Mutations in a nanobody modelled against a DUF465 protein

The nanobody covers a helical surface of a DUF465 domain-containing protein from Alteromonadales, where aliphatic side chains lie among charged and polar ones. All structures and binding effects described here are computed, and none is measured.

Target sequence: MTIEKHDLLHEFPDHHHTIRHLKMHDNHFAKLFNQYNELDQEVRHIEEGITAKSDEYLETCKKVRVKLKDELFGMIKQTEATL

Starting nanobody: QVQLVESGGGLVQAGGSLRLSCAASGRTFNIPITGWFRQAQGKEREFVATIRRSDGSTYYTNSVKGRFTISRDDATNTVYLQMNSLKPEDTAIYYCAASEFDYPDDAIILILFGYWGQGTQVTVSS

Computed backbone of the complex, before any changes:
Amino acid sequence: MTIEKHDLLHEFPDHHHTIRHLKMHDNHFAKLFNQYNELDQEVRHIEEGITAKSDEYLETCKKVRVKLKDELFGMIKQTEATL
Amino acid sequence: QVQLVESGGGLVQAGGSLRLSCAASGRTFNIPITGWFRQAQGKEREFVATIRRSDGSTYYTNSVKGRFTISRDDATNTVYLQMNSLKPEDTAIYYCAASEFDYPDDAIILILFGYWGQGTQVTVSS
Repeated sequence: MTIEKHDLLHEFPDHHHTIRHLKMHDNHFAKLFNQYNELDQEVRHIEEGITAKSDEYLETCKKVRVKLKDELFGMIKQTEATL
Repeated sequence: QVQLVESGGGLVQAGGSLRLSCAASGRTFNIPITGWFRQAQGKEREFVATIRRSDGSTYYTNSVKGRFTISRDDATNTVYLQMNSLKPEDTAIYYCAASEFDYPDDAIILILFGYWGQGTQVTVSS
């Protein structure tokens, strides 16, 4: 069974140009974008058995990943609304 | 865009006390979580304490509970670590760190601490 991948480009397929713009021109967005990808990699490594962590740690990582995704999407939508 | 500057480190005898300060500047409002980490020579960086802005809750690693107290002064954007009853094993570089994301305060996810100070040395002699 394939571990589901949640990287931001697959999560927001219609927003690639906005994402690229924000990564290059908004340091806060760039930081959050990188944190999301690192957190997603951490979750995948735990679920693949590469990294050993408690179930509580994994659950927290997944919850924070959702919060990060929502915040990043809000910034994307706000940017597109002001263009 | 947030800068963290630690101060208050130094040499102290075992049983003594130190108070570390972490002054934040730049975009400092709405920083949800600030904490202290430490790294002894030859060891990995370890969690010491965190304080959550939204409700003031604090968490400590077991080896410092009852001896260290983290606190925040919103008027000066400064977070403190009061270290009492210091032991030689507390010797380390102490780092202030901040997370721009709010999350459950009993989970320490190092990935989310995106701002770090330069560190301040604490040396506890016997």

Numbering runs sequentially along each chain, not by an antibody scheme. The binder initially engages through CDR3, which includes positions 100 to 115. Each round mutates the parent, the leading design at that point, and is compared with it. Mutations are always in the binder.

Round 1 pairs L112→P with Y115→G, which is predicted to make the binder stick less tightly. In the parent, L112 contacts target Q35 and V64 and hydrogen-bonds to Q35 through its backbone, while Y115 rests against target K31. The variant cannot be placed reliably. Proline may distort the hydrogen-bonding backbone, though the mutations are not separated.

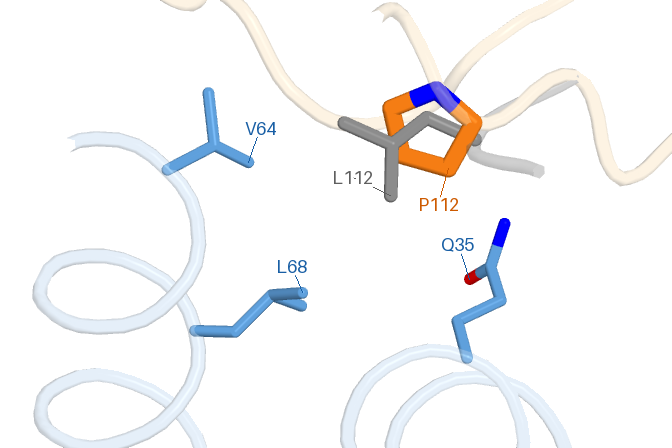
L112→P overlaid on the parent's pose near target Q35, V64 and L68, with the old side chain gray, the new one orange and target residues blue. Throughout, dashed lines are the polar contacts of just the one model drawn; the discussion ignores those that don't recur across predictions.

Once A107→S, I108→M and F113→H are adopted in round 2, the binder is expected to bind far more loosely. A107 lies against target T60, whereas I108 and F113 only graze target Y57 and Q35, respectively. No dependable pose emerges, leaving the cause open.

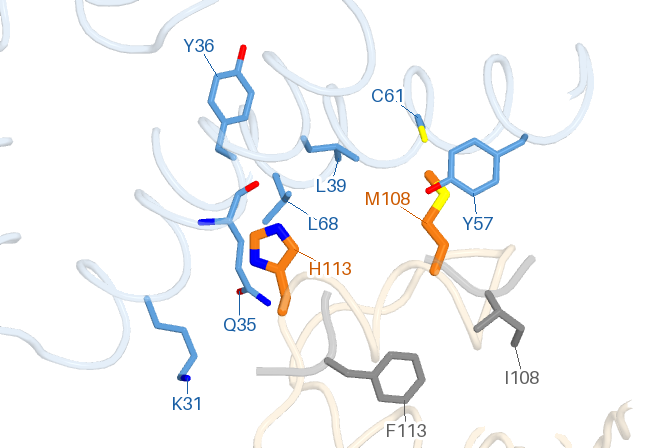
F113→H and I108→M overlaid on the parent's pose, with target residues including Q35 and Y57.

Assuming the binder acquires F101→K, F113→Y and G114→Y in round 3, the predicted complex is much less stable. F101 nestles against target L32, L68 and E71, while the other two positions are peripheral. The variant's placement is uncertain, but lysine plausibly suits those leucines less well than phenylalanine does.

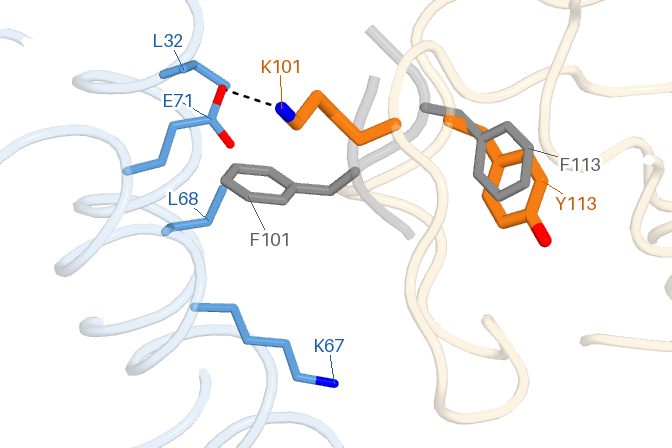
F101→K and F113→Y, with target L32, K67, L68 and E71.

Given R27→Q and I109→W in round 4, computed binding drops sharply. R27, in CDR1, has no lasting target contact, but I109 fits against target Y57, T60 and C61. Tryptophan may be too bulky there, although the model offers no trustworthy pose to confirm this.

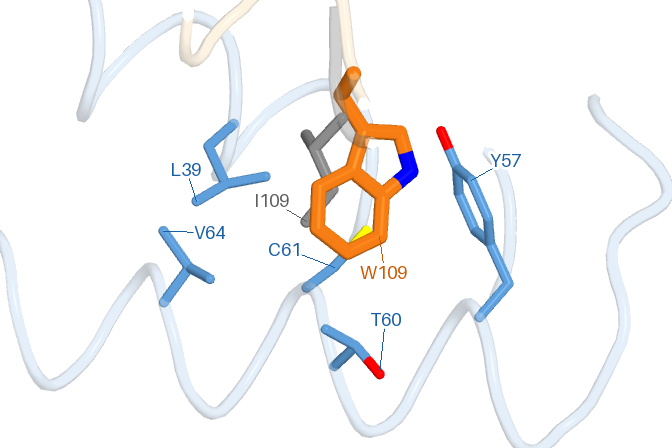
I109→W, with target L39, Y57, T60, C61 and V64.

When introduced in round 5, R27→Y and A107→V improve predicted binding. Position 27 still forms no consistent contact. Where alanine met target T60, valine reaches target E56 and Y57, so its extra nonpolar surface may help, though it is not tested alone. This variant becomes the parent.

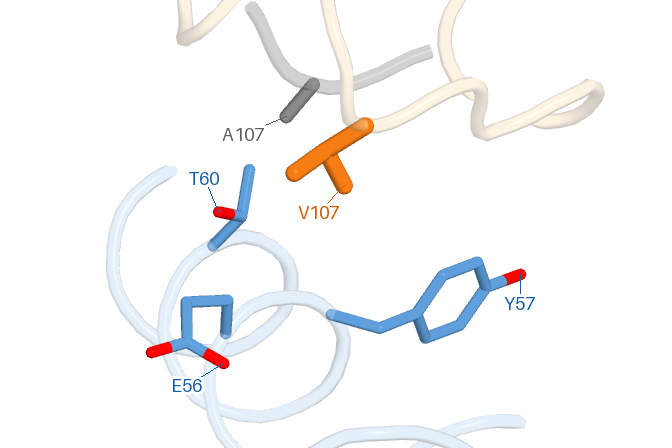
A107→V, with target E56, Y57 and T60.

If E100→L, I108→W and I111→W are introduced in round 6, the predicted verdict is severe impairment. E100 forms a salt bridge with target K31, despite sitting near the like-charged target E71. I111 lies along target E38, L39 and E42, its backbone bonded to Q35. The variant finds no convincing pose, perhaps because it removes a charge pair while adding bulky rings.

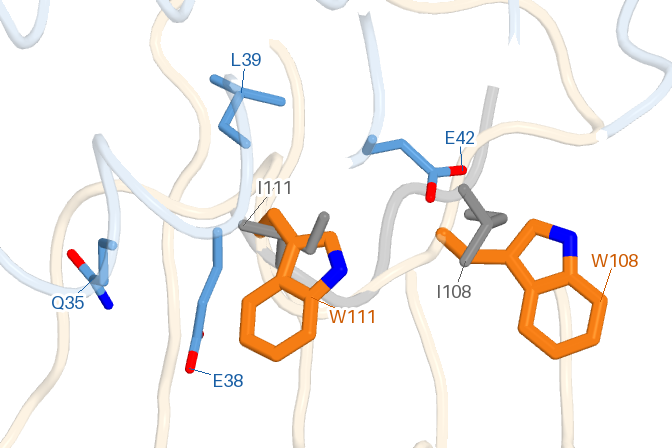
I111→W and I108→W, with target Q35, E38, L39 and E42.

Put simply, round 7's F101→R, G114→R and Y115→P loosen the modelled grip. R101 retains phenylalanine's contacts with target V64 and L68 and forms a salt bridge with target E71, while R114 forms one with target E38. However, position 115 leaves target K31, I111 loses its backbone bond, and L112 leaves target L39. The new charge pairs apparently do not compensate.

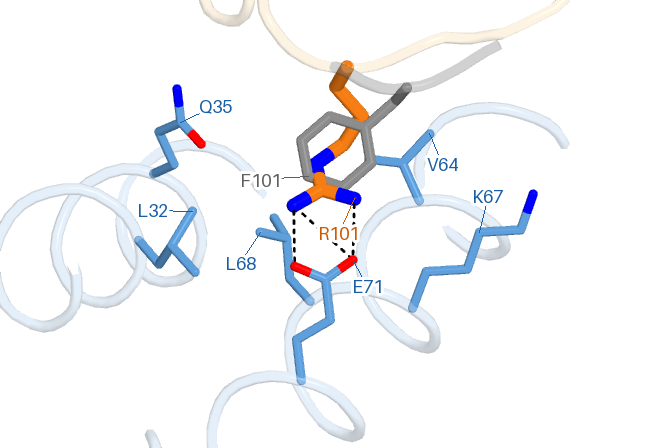
F101→R, with target residues including V64, L68 and E71.

With L112→F alone in round 8, the binder is expected to bind more loosely. The ring adds target Q35 and L68 to leucine's current partners, L39 and V64. Elsewhere, the E100 salt bridge breaks, I109 leaves target Y57, and binder R52 approaches the like-charged target K67. The larger side chain seems to displace its neighbours.

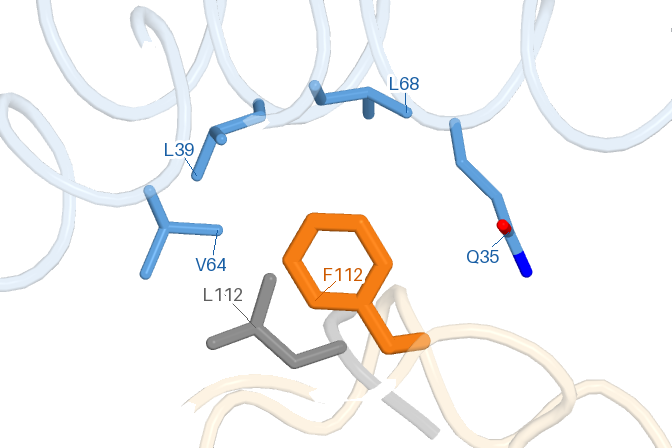
L112→F, with target Q35, L39, V64 and L68.

Assuming the binder acquires F113→S in round 9, the computed complex is far less stable. No reliable pose remains, which F113's faint contact with target Q35 does not explain. The ring may instead support the CDR3 loop's own shape.

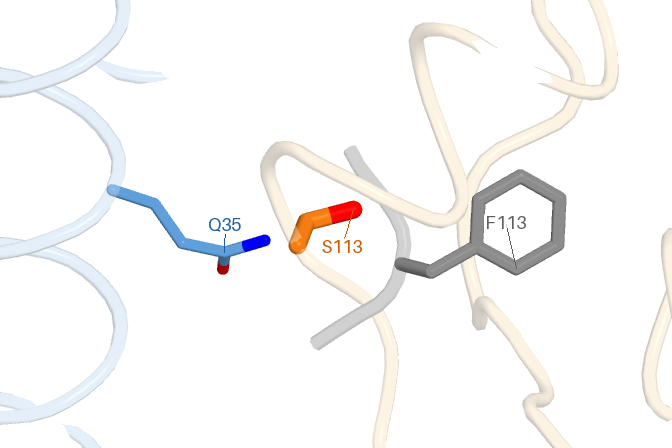
F113→S overlaid on the parent's pose, with target Q35.

Given P32→A in round 10, predicted binding rises. Neither residue at this CDR1 position holds a target contact, so the effect is presumably indirect, perhaps through a less constrained backbone. E100 trades its salt bridge for a hydrogen bond and close contact with target H28. F101 gains target L32, while L112 loses target L39. The mutation is carried forward.

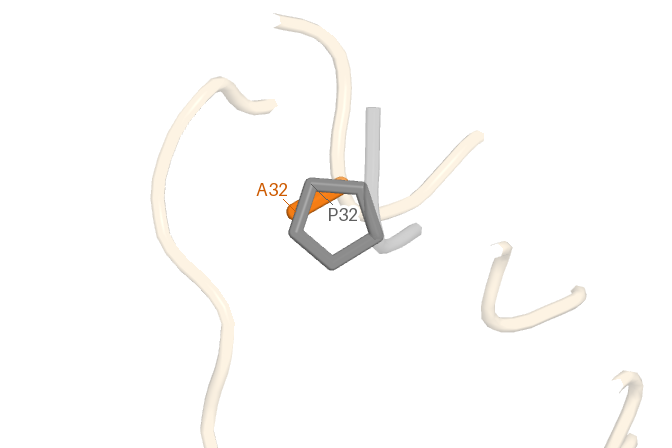
P32→A, with no target residue near enough to draw.

When introduced in round 11, F101→Y, V107→Y and I111→A impair modelled binding. Y101 hydrogen-bonds to target E71 but leaves L32, and Y107 hydrogen-bonds to target T60 but leaves E56. A111 keeps the backbone bond to target Q35 yet loses contact with E38, L39 and E42, and E100 releases target H28. Lost side-chain packing may outweigh the added hydrogen bonds.

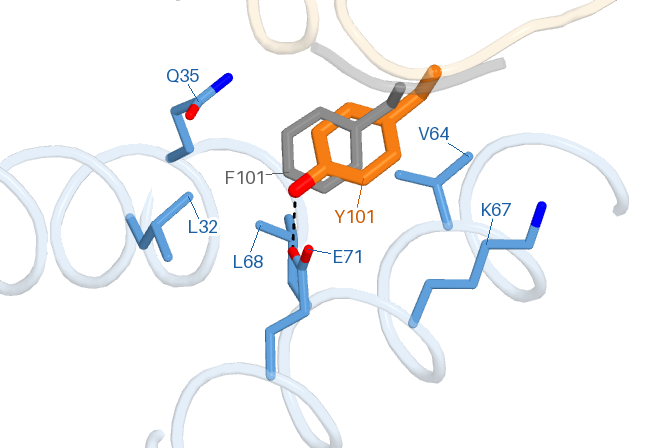
F101→Y, with target residues including L32, V64, L68 and E71.

If S57→R, P104→D and Y115→S are introduced in round 12, the predicted verdict is improvement. Binder position 57, in CDR2, stays out of contact, position 104 loses its light touch on target T60, and S115 merely brushes target K31. Meanwhile, E100 regains its K31 salt bridge, binder N30 meets target H28, and F101 exchanges target L32 for E71. The benefit may be indirect and cannot be assigned to one mutation. All three enter the parent.

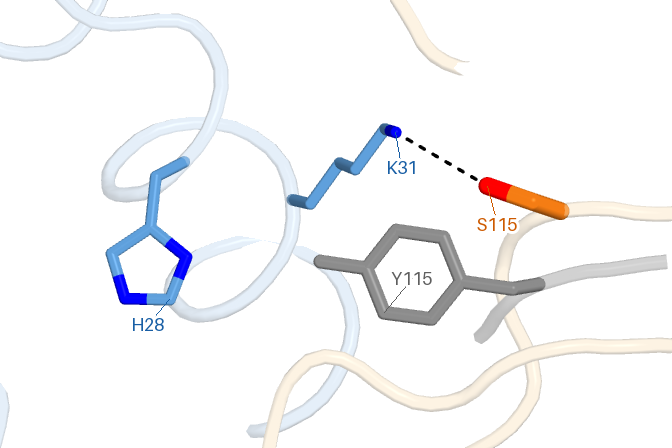
Y115→S, with target H28 and K31.

In short, round 13's V107→N and I111→T are predicted to make the binder stick far less tightly. N107 hydrogen-bonds to target T60 but loses E56. T111 leaves target L39 and only skims Q35, E38 and E42, while L112 loses target V64. Polar groups appear to be poor substitutes for this aliphatic packing.

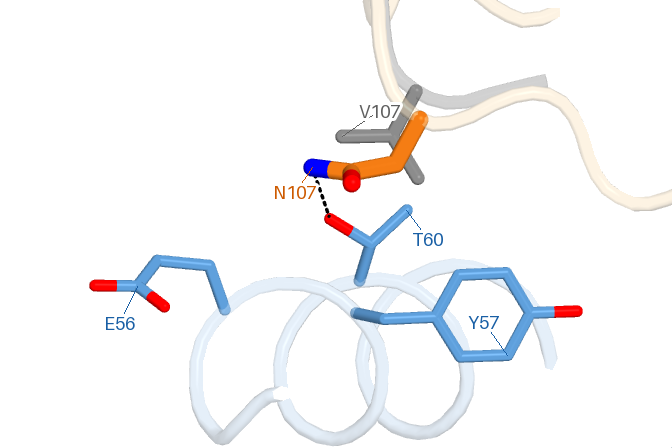
V107→N, with target E56, Y57 and T60.

Once N30→R is adopted in round 14, the binder is expected to bind about as before. Arginine rests against target H28 just as asparagine does, and its charge finds no new partner. The parent retains N30.

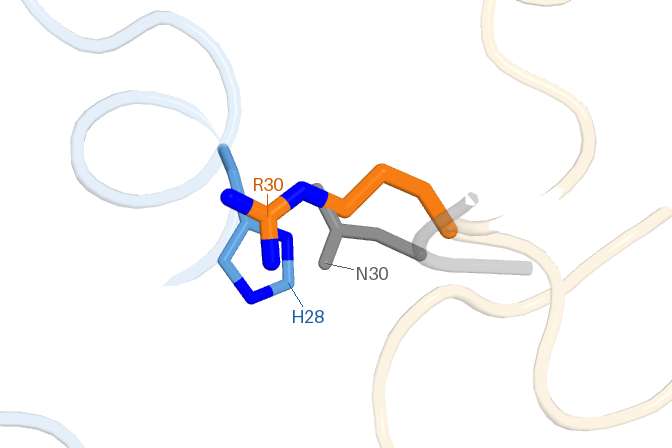
N30→R, with target H28.

Assuming the binder acquires F101→W in round 15, the modelled complex is much less stable. Tryptophan keeps target V64, K67, L68 and E71, adds L32 and hydrogen-bonds to Q35. Yet N30 and E100 lose their hold on target H28, and V107 leaves target T60. A richer local fit may come at the expense of both ends of the interface.

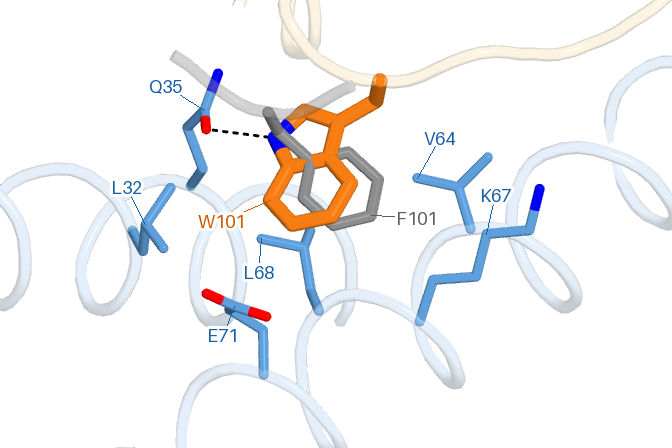
F101→W, with target L32, Q35, V64, K67, L68 and E71.

Given E100→Q, I111→Q and G114→E in round 16, predicted binding falls steeply, and the pose is unresolved. Q100 cannot form the salt bridge with target K31, Q111 puts a polar group where isoleucine met target L39, and E114 adds a charge where glycine grazed target Q35. Any of these could contribute.

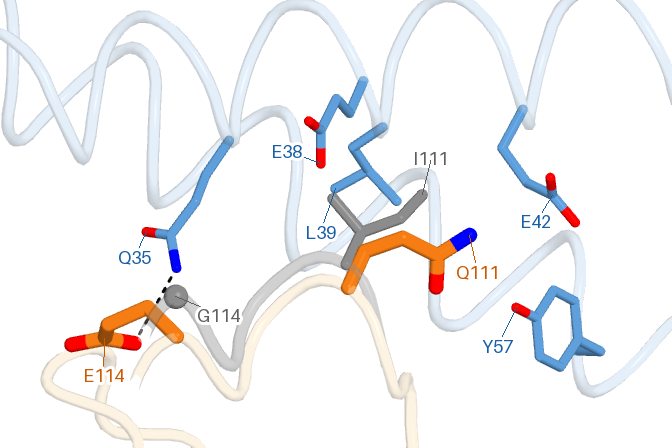
I111→Q and G114→E, with target Q35, E38, L39, E42 and Y57.

When introduced in round 17, N30→D and D105→I greatly impair computed binding. Position 30 loses target H28, and position 105 loses its marginal contact with target T60. F101 slips from target K67 and E71, I109 leaves target V64, and E100 nears the like-charged E71. The loop seems to shift, though which mutation moves it is unclear.

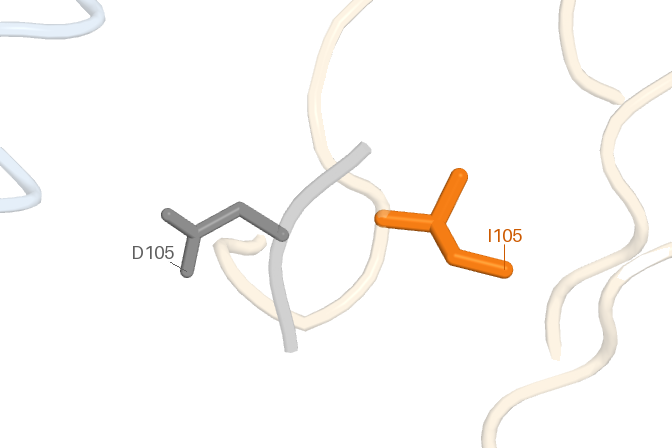
D105→I, with the parent overlaid on the new pose and no target residue near enough to draw.

The best design overall is the round 12 variant, carrying R27→Y, P32→A, S57→R, P104→D, A107→V and Y115→S. Its interface is modelled with confidence, and its predicted binding far exceeds that of the starting nanobody.

Final nanobody: QVQLVESGGGLVQAGGSLRLSCAASGYTFNIAITGWFRQAQGKEREFVATIRRSDGRTYYTNSVKGRFTISRDDATNTVYLQMNSLKPEDTAIYYCAASEFDYDDDVIILILFGSWGQGTQVTVSS

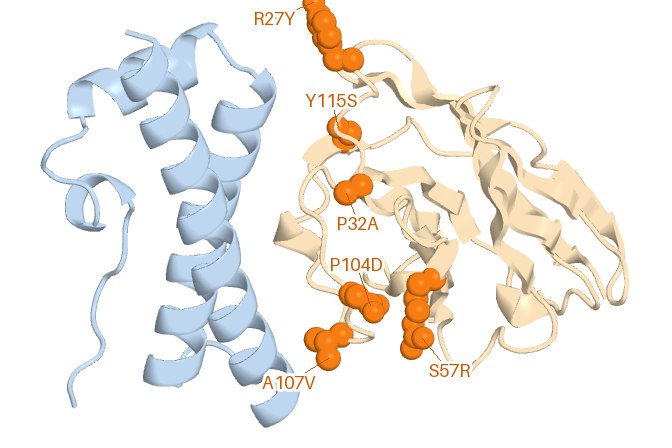
The final complex, with the target pale blue, the binder pale orange and side chains that differ from the start as orange spheres.

For this target, the predictions favor moderately sized hydrophobic side chains along CDR3. These are F101 against target V64, K67, L68 and E71; V107 against target E56, Y57 and T60; I109 against target T60, C61 and V64; and I111 against target Q35, E38, L39 and E42. Binder Y103 and L112 also cover target V64, with the L112 backbone bonded to Q35. At the polar edge, the favored arrangement has acidic E100 engaging target H28 and K31, with asparagine or arginine at binder position 30 beside H28. Alanine is preferred to proline at binder position 32, and F113 is worth keeping despite its scant contact.

The predictions disfavor larger rings at 101 and 112 and serine at 113. With less certainty, because the mutations come in groups, they also disfavor tryptophan at 109 or 111, a small or polar residue at 111, and loss of the charge at 100. Added hydrogen bonds or salt bridges are not enough when the surrounding packing gives way.